Changing a minibinder against a NADAR domain protein

The starting design was a 66-residue helical minibinder, modelled with its first and third helices and a loop supplying most of the contact. Its target was a NADAR domain-containing protein from the Terrabacteria group.

Target sequence: MTIYFYQVDQPYGVFSNFSPHPITLDGYRWPTVEHYYQAQKFVGTRDAALVAKIRELPHPMLAAQTGRNPRYQRRPDWEQVKCNVMLKAVQCKFFSHPELAQMLLQTGTAALVENSPIDTYWGCGPNGTGCNHLGQILMQVRQELASCPAHPLLNH

Starting binder sequence: VSLYTEDEKRFARGYSVKTIVKGAKRADKEFIELTYQMLKEFGYEEDFKKEGIDLDEFIEKLRKSK

A model of the two together, with the target as the first chain:
Amino acid sequence: MTIYFYQVDQPYGVFSNFSPHPITLDGYRWPTVEHYYQAQKFVGTRDAALVAKIRELPHPMLAAQTGRNPRYQRRPDWEQVKCNVMLKAVQCKFFSHPELAQMLLQTGTAALVENSPIDTYWGCGPNGTGCNHLGQILMQVRQELASCPAHPLLNH
Amino acid sequence: VSLYTEDEKRFARGYSVKTIVKGAKRADKEFIELTYQMLKEFGYEEDFKKEGIDLDEFIEKLRKSK
């Protein structure tokens, strides 16, 4: 069984990085996974002031647009760290939101696919042949949640 | 000229006016125009109106306060 997700307001839309589920990382509250992910592109660069500014943006699409703007200097190791950055943020999201942890566990052993018509790295892309790294991270986090014997989110 | 695809507009349309207003008041002034353009392209002007807020007036207040 395969579960496709993409649009925030559709079934399984809460698996999107754009879902309005705050995370606390690096001593700050981030409105979404997307805010955190995009901000990390600028850590340690001449544009490091963007990190705090992105955190305060009123919509994750503004974070994504800022993060893809070529005028800003990304950290030179971005391509090497971006998967670990995403994993850390997605772990935080699902471990800190009990309702999301339960929804993720209820998907059982289903394949999880970000049905992006564009993104071939994080999602399945226009032809369904993309890497789906976000889906892979979600399935890893699902297994991590299932392996916690005293899972506090299930006892709320 | 649109900054966002139609797919992006559908993808991220789940945000409430209250959440956007709160965040826009905190955001750095250099993002006011980007925020305004996103709100217009995503069709939030009607949502603001339903909440009793004129989007253009709200944005002008941000320009003056920052």

All structures and outcomes here were computed, so the rankings describe the quality of a predicted interface and were never checked by experiment.

On the binder's first helix, D7 hydrogen bonded to target Y6, E8 formed a salt bridge with target R68, and F11 and A12 lay against target F18. Just ahead of that helix, binder Y4 met target M61 and Q65. In the loop after it, binder Y15 rested on target P20, H59 and P60. The second helix placed A24 against target P58 and paired R26 with target E56. From the third helix, E30 formed a salt bridge with target K53, while F31, L34, T35, M38 and F42 covered a largely nonpolar strip around target L57, M61 and L62.

Each mutant was made from the working design, meaning the best one up to that point, and compared with it.

1. M38V changed a methionine in the binder's third helix that had rested on target H59 and L62. The mutant ranked worse, and the starting design was kept. Valine touched target M61 and L62 but no longer reached H59, and binder D7 also lost its contacts with target Y6 and P117. A short, β-branched side chain probably could not span the gap as the long, flexible methionine did, and the distant losses suggested that the binder had shifted.

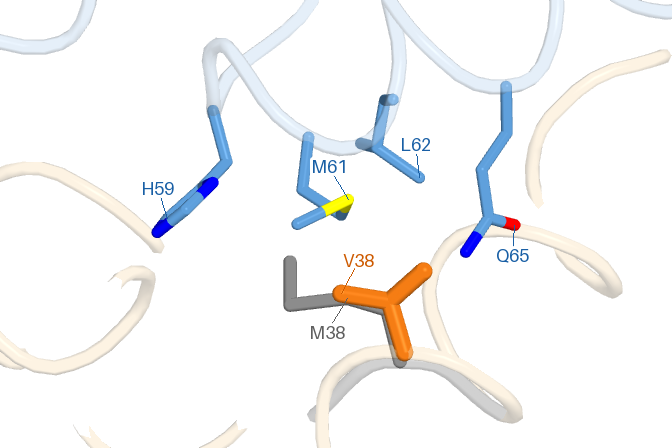
M38V beside target H59, M61, L62 and Q65, with the old side chain in gray, the new one in orange and target residues in blue. In every panel, a dashed line is a polar contact in that particular model; the text counts only contacts that most of the models share.

2. F11L and D28A were made together. In the first helix, F11 had lain against target Y6, F18 and M61, with a backbone hydrogen bond to target V8, while D28, in the loop before the third helix, had touched target K53. Computed binding went up, and this became the working design. L11 kept the backbone bond and the aromatic neighbours but left target M61, and A28 still touched target K53. Binder R10 gained a contact with target Q7, and binder D7 let go of target Y6. Leucine may have fitted the aromatic patch more easily, or alanine may have spared the cost of partly burying a charge, but neither change was tested alone.

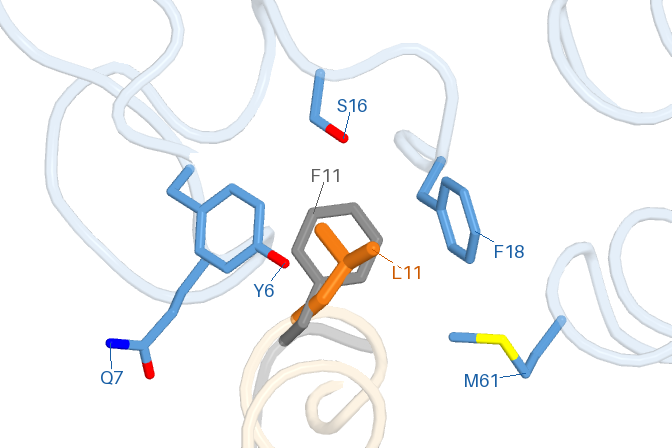
F11L among target Y6, Q7, S16, F18 and M61.

3. E8A replaced the first-helix glutamate that ran along target M61 and paired with target R68. The result was a far poorer predicted binder, and E8 stayed. The mutant could not be placed on the target with confidence, so there were no new contacts to read. Alanine has neither the reach nor the charge for that salt bridge, which may have been needed to position the helix.

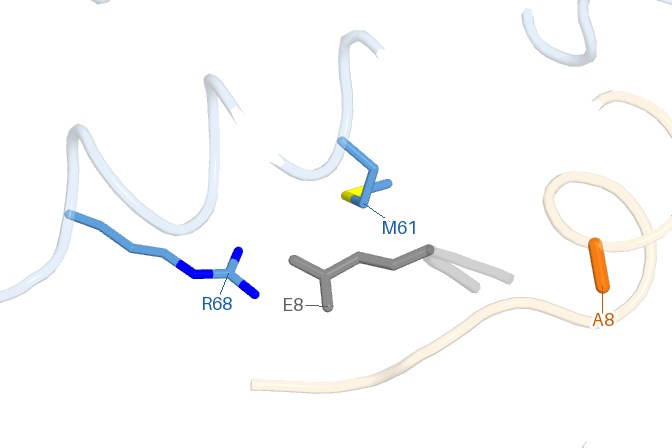
E8A laid onto the earlier design's pose, with target M61 and R68.

4. E8Q and R13N altered the same partner of target M61 and R68, along with a binder loop arginine that only grazed target V8 and D9. This pair ranked far worse and was dropped. No reliable binding arrangement emerged. Glutamine keeps the length of glutamate without its charge, so the result was consistent with a need for the salt bridge, although R13N could also have been responsible.

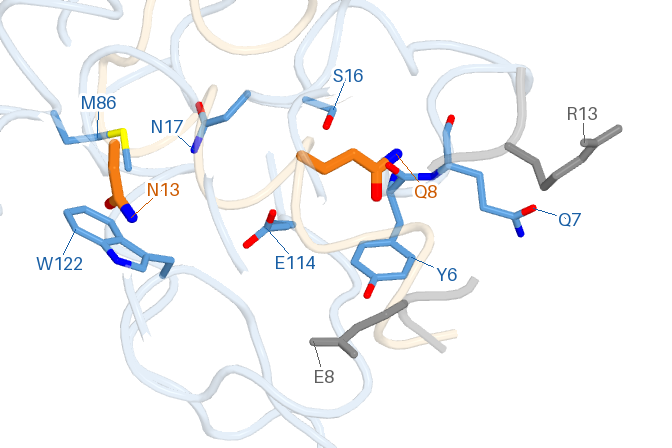
The E8Q and R13N mutant overlaid on the earlier pose, with target residues including Y6, Q7, S16 and N17.

5. Y15W enlarged the binder loop residue that sat on target P20, H59 and P60 and hydrogen bonded to the backbone of target F18. Computed binding was about the same, so the working design kept its tyrosine. Tryptophan preserved those interactions and also reached target T32. Both side chains offer a flat ring and a hydrogen bond donor, which probably let one stand in for the other, but the added contact brought no clear gain here.

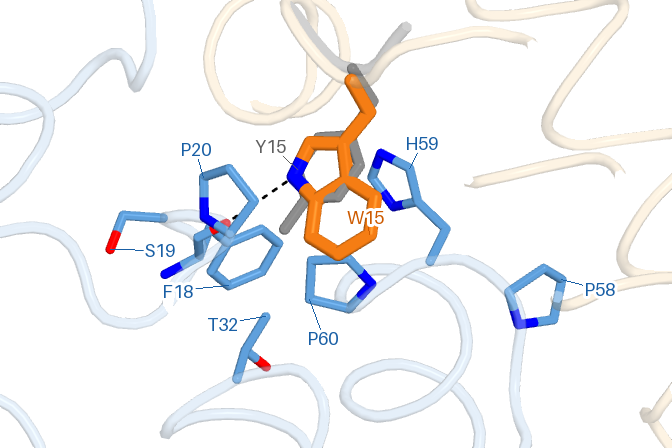
Y15W with target F18, P20, T32, H59 and P60 around it.

6. R26K and T35Y changed the second-helix arginine paired with target E56 and a third-helix threonine touching target L62. Computed binding went down sharply, and neither change was kept. K26 lost the salt bridge and lay near the like charge of target R29, while Y35 touched target P58 and L62. Binder A24, A28 and F31 came away from target P58, K53 and T66, respectively. Charge repulsion, a bulky ring wedging the surfaces apart, or both could have caused the drop.

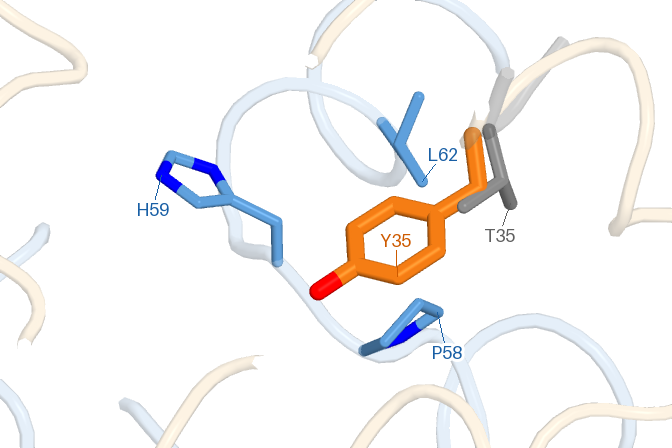
T35Y next to target P58, H59 and L62.

7. A28Q put a longer, polar side chain where the binder's loop alanine met target K53. The mutant ranked far worse, leaving A28 in place. Glutamine hardly contacted the lysine. Binder T35 picked up target P58, but binder F31 lost target T66 and binder L34 lost target Q65. The third helix appeared to have shifted, perhaps because the loop before it accommodated a short side chain more readily.

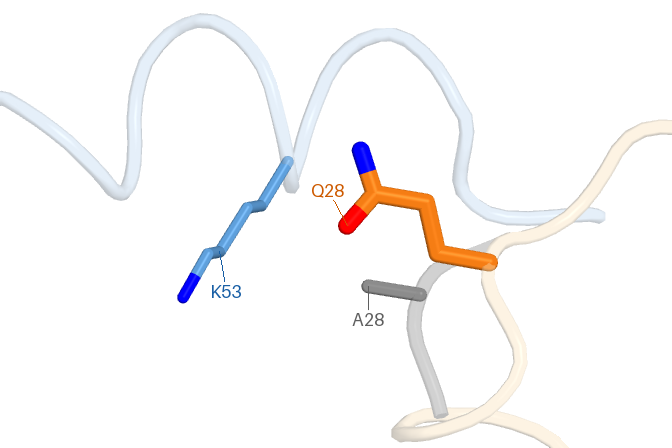
A28Q and target K53.

8. A12D introduced a charge at a first-helix alanine that now nestled against target F18 and M61, its backbone hydrogen bonded to target H59. This was a much poorer predicted binder and was set aside. Its position on the target was left uncertain. A carboxylate in that close, mostly nonpolar space would probably have been crowded and deprived of water.

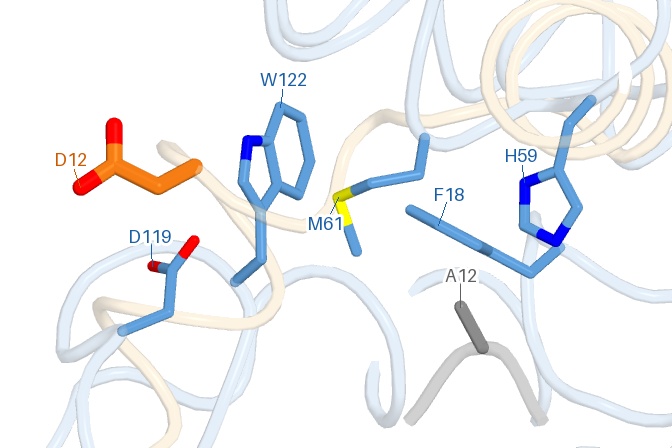
A12D superimposed on the earlier pose, with target F18, H59, M61, D119 and W122.

9. Y44F removed the hydroxyl from a tyrosine in the binder's fourth helix that just brushed target H59. It ranked worse, and tyrosine was retained. Phenylalanine made no consistent contact with the target. The hydroxyl may have helped at the rim of the interface or within the binder, but so faint a contact did not explain the result well.

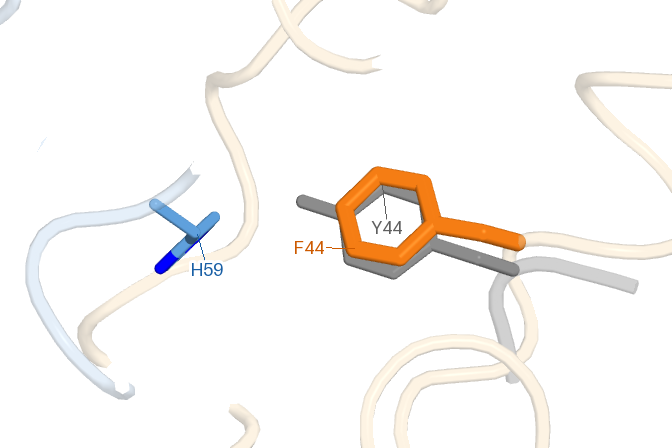
Y44F shown with target H59.

10. R13Y placed an aromatic ring in the loop after the binder's first helix, where arginine had only skimmed target V8 and D9. Computed binding fell steeply, so R13 remained. The mutant had no dependable placement on the target. The old contacts did not account for a loss this large, though arginine might have supported the loop's shape or supplied useful charge near target D9.

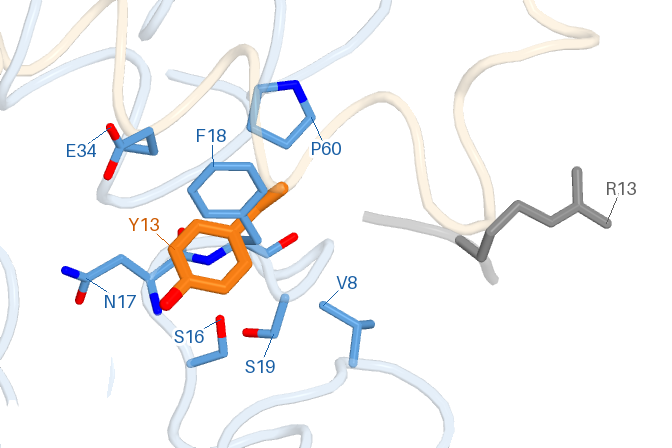
R13Y laid onto the earlier pose, with target residues including V8, S16, N17 and F18.

11. D7L and E8D changed neighbouring acids on the first helix. By this point D7 touched only target P117, while E8 still met target M61 and R68. The mutant ranked far worse and was discarded. The prediction did not settle on a bound arrangement. Aspartate kept the charge at position 8 but may have been too short to reach the arginine, and leucine removed the charge at position 7. Their effects could not be separated.

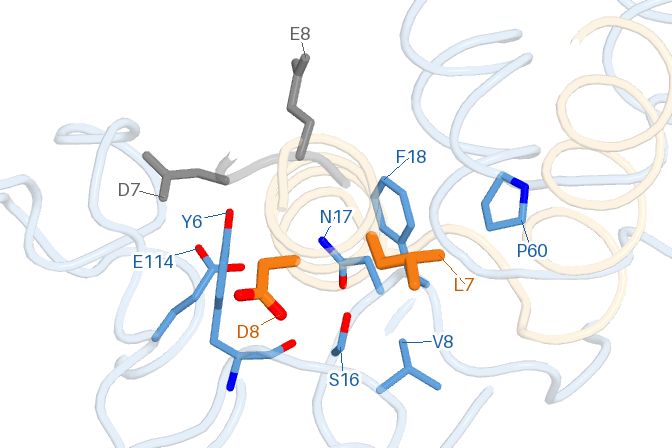
The D7L and E8D mutant overlaid on the earlier pose, with target residues including Y6, V8, F18 and P60.

12. F31L replaced the third-helix ring that lay across target K53, L57 and T66. Leucine made for a far poorer predicted binder, and F31 was kept. No trustworthy set of new contacts came out. Hydrophobic character alone was apparently not enough, and the broad face of phenylalanine may have been needed to bridge those residues.

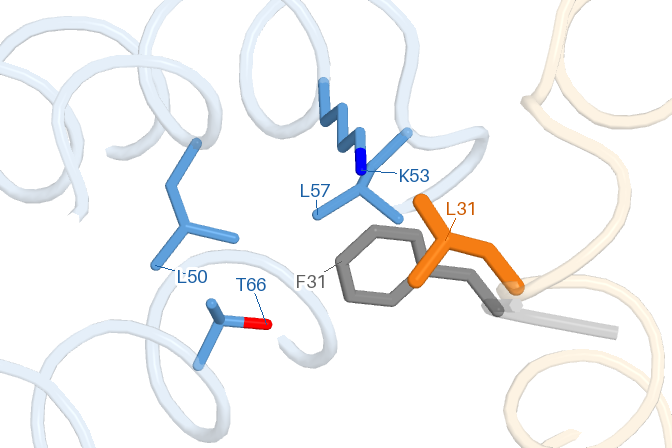
F31L with target L50, K53, L57 and T66.

13. A12G removed the binder methyl group that touched target F18 and M61, at the residue whose backbone bonded to target H59. The mutant ranked better and became the working design, now carrying F11L, A12G and D28A. Glycine gave up the side-chain contacts and kept the hydrogen bond. Although glycine usually costs helix stability, here it may have allowed a closer approach or an easier backbone turn at the end of the helix. A shortage of room would also fit the result with aspartate.

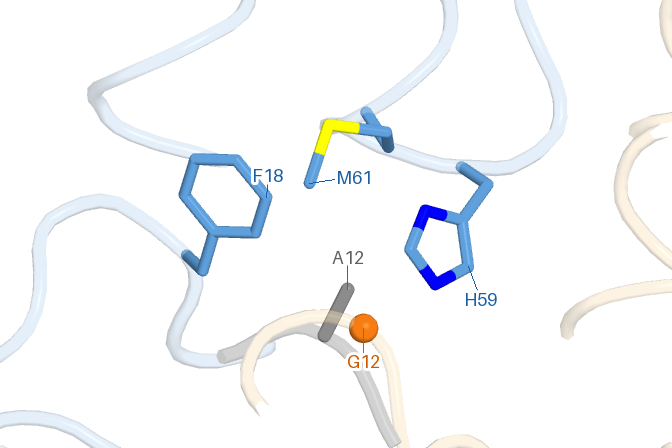
A12G beside target F18, H59 and M61.

14. A27K lengthened a binder loop alanine that lay at the edge of contact with target E56, L57 and P58. Computed binding dropped a long way, and the change was not carried forward. The binder could no longer be positioned with any certainty. Although target E56 offered an opposite charge, lysine may have had too little room or been repelled by target K53.

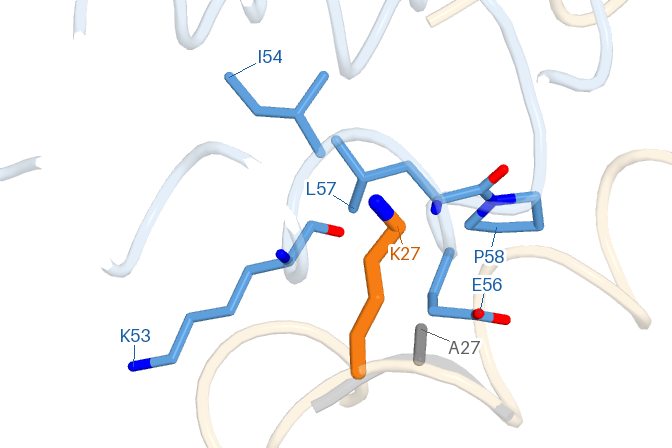
A27K superimposed on the earlier pose, with target K53, I54, E56, L57 and P58.

15. Y15V exchanged the binder ring that covered target P20, H59 and P60, and bonded to the backbone of target F18, for a small branched side chain. It ranked far worse and was rejected. No convincing complex was predicted. Valine lacks the flat surface and the side-chain donor shared by tyrosine and tryptophan, so the loop probably lost its anchor.

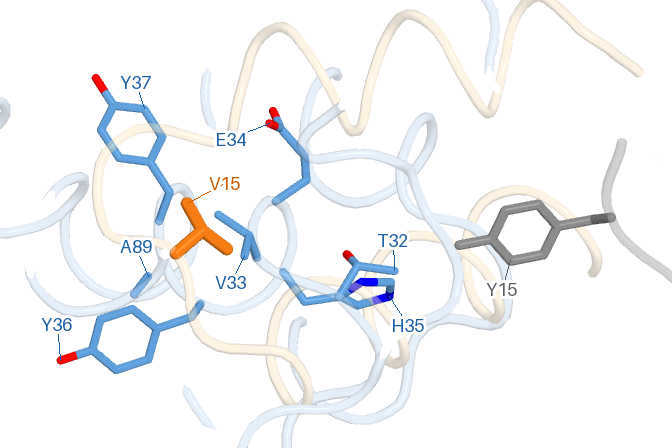
Y15V laid onto the earlier pose, with target residues including T32, V33, E34 and H35.

16. D7V changed only the first-helix aspartate that touched target P117. This mutant was a much poorer predicted binder, so D7 stayed. Its placement was too uncertain to interpret, and the modest old contact did not explain the size of the loss. Aspartate often stabilizes the first turn of a helix, whereas valine favors helices less, so the cause may have lain in the binder's own structure.

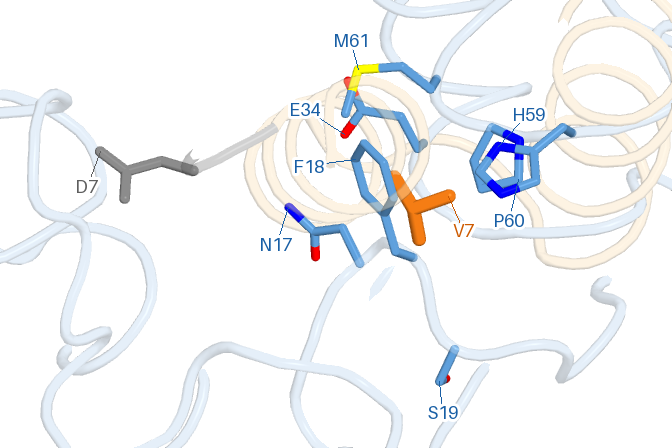
D7V overlaid on the earlier pose, with target residues including F18, H59, P60 and M61.

17. Y15W was made again, this time with G12 present. The tyrosine still lay on target P20, H59 and P60 and bonded to the backbone of target F18. Computed binding went up, and the change joined the working design. As before, tryptophan kept those interactions and added target T32, while this time binder T35 lost its contact with target L62. Only A12G distinguished this mutant from mutant 5, so the nearby glycine may have given the loop the freedom to seat the larger ring well.

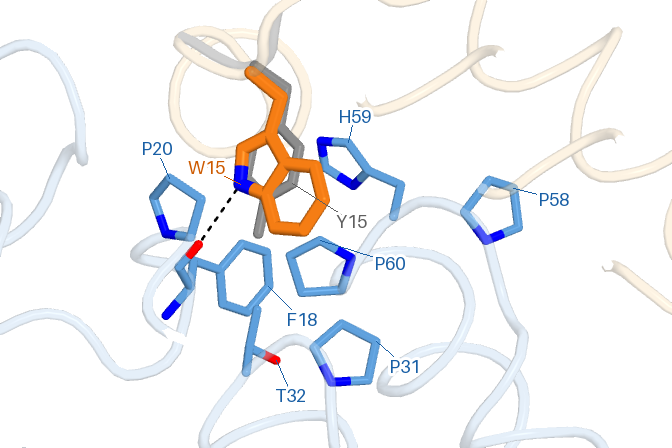
Y15W among target F18, P20, P31, T32, P58, H59 and P60.

The best design overall was mutant 17, which carried F11L, A12G, Y15W and D28A. It ranked far better than the starting design, and its interface was predicted with confidence.

Final binder sequence: VSLYTEDEKRLGRGWSVKTIVKGAKRAAKEFIELTYQMLKEFGYEEDFKKEGIDLDEFIEKLRKSK

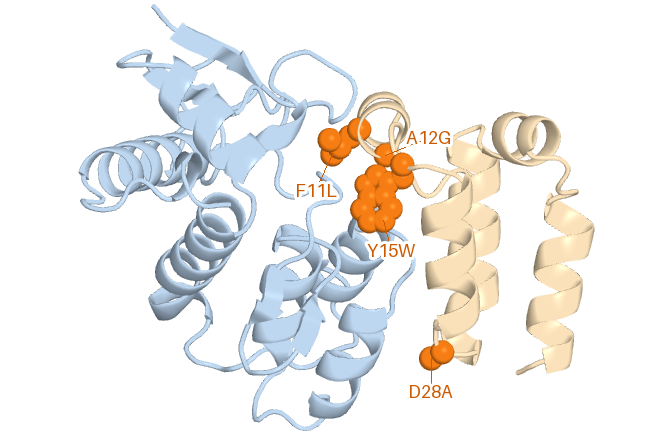
The whole final complex, with the target in pale blue, the binder in pale orange and the side chains that differ from the start as orange spheres.

For this target, the predictions favored an aromatic hydrogen bond donor at binder position 15, covering target P20, H59 and P60 and reaching the backbone of target F18. Tryptophan did best there once position 12 was glycine, whose backbone bonded to target H59. Nearby, leucine at binder position 11 lay against target Y6 and F18 and, in the final complex, M61. It had arrived together with alanine at position 28, so their shares of the gain remained unknown.

The predictions also favored keeping glutamate at binder position 8 for target R68, phenylalanine at 31 for target K53 and L57, and a long nonpolar methionine at 38 for target H59 and L62. The final interface retained the salt bridges from binder R26 and E30 to target E56 and K53, and the rings of binder Y4 and F42 on target M61, though none of these was tested alone.

The changes to avoid, by the same predictions, were larger polar or charged side chains at binder positions 12, 27 and 28, smaller aliphatic ones at 15, 31 and 38, and loss of the glutamate at 8. Binder D7, R13 and Y44 were also better left as they were: they touched the target only lightly, yet every replacement tried lowered computed binding.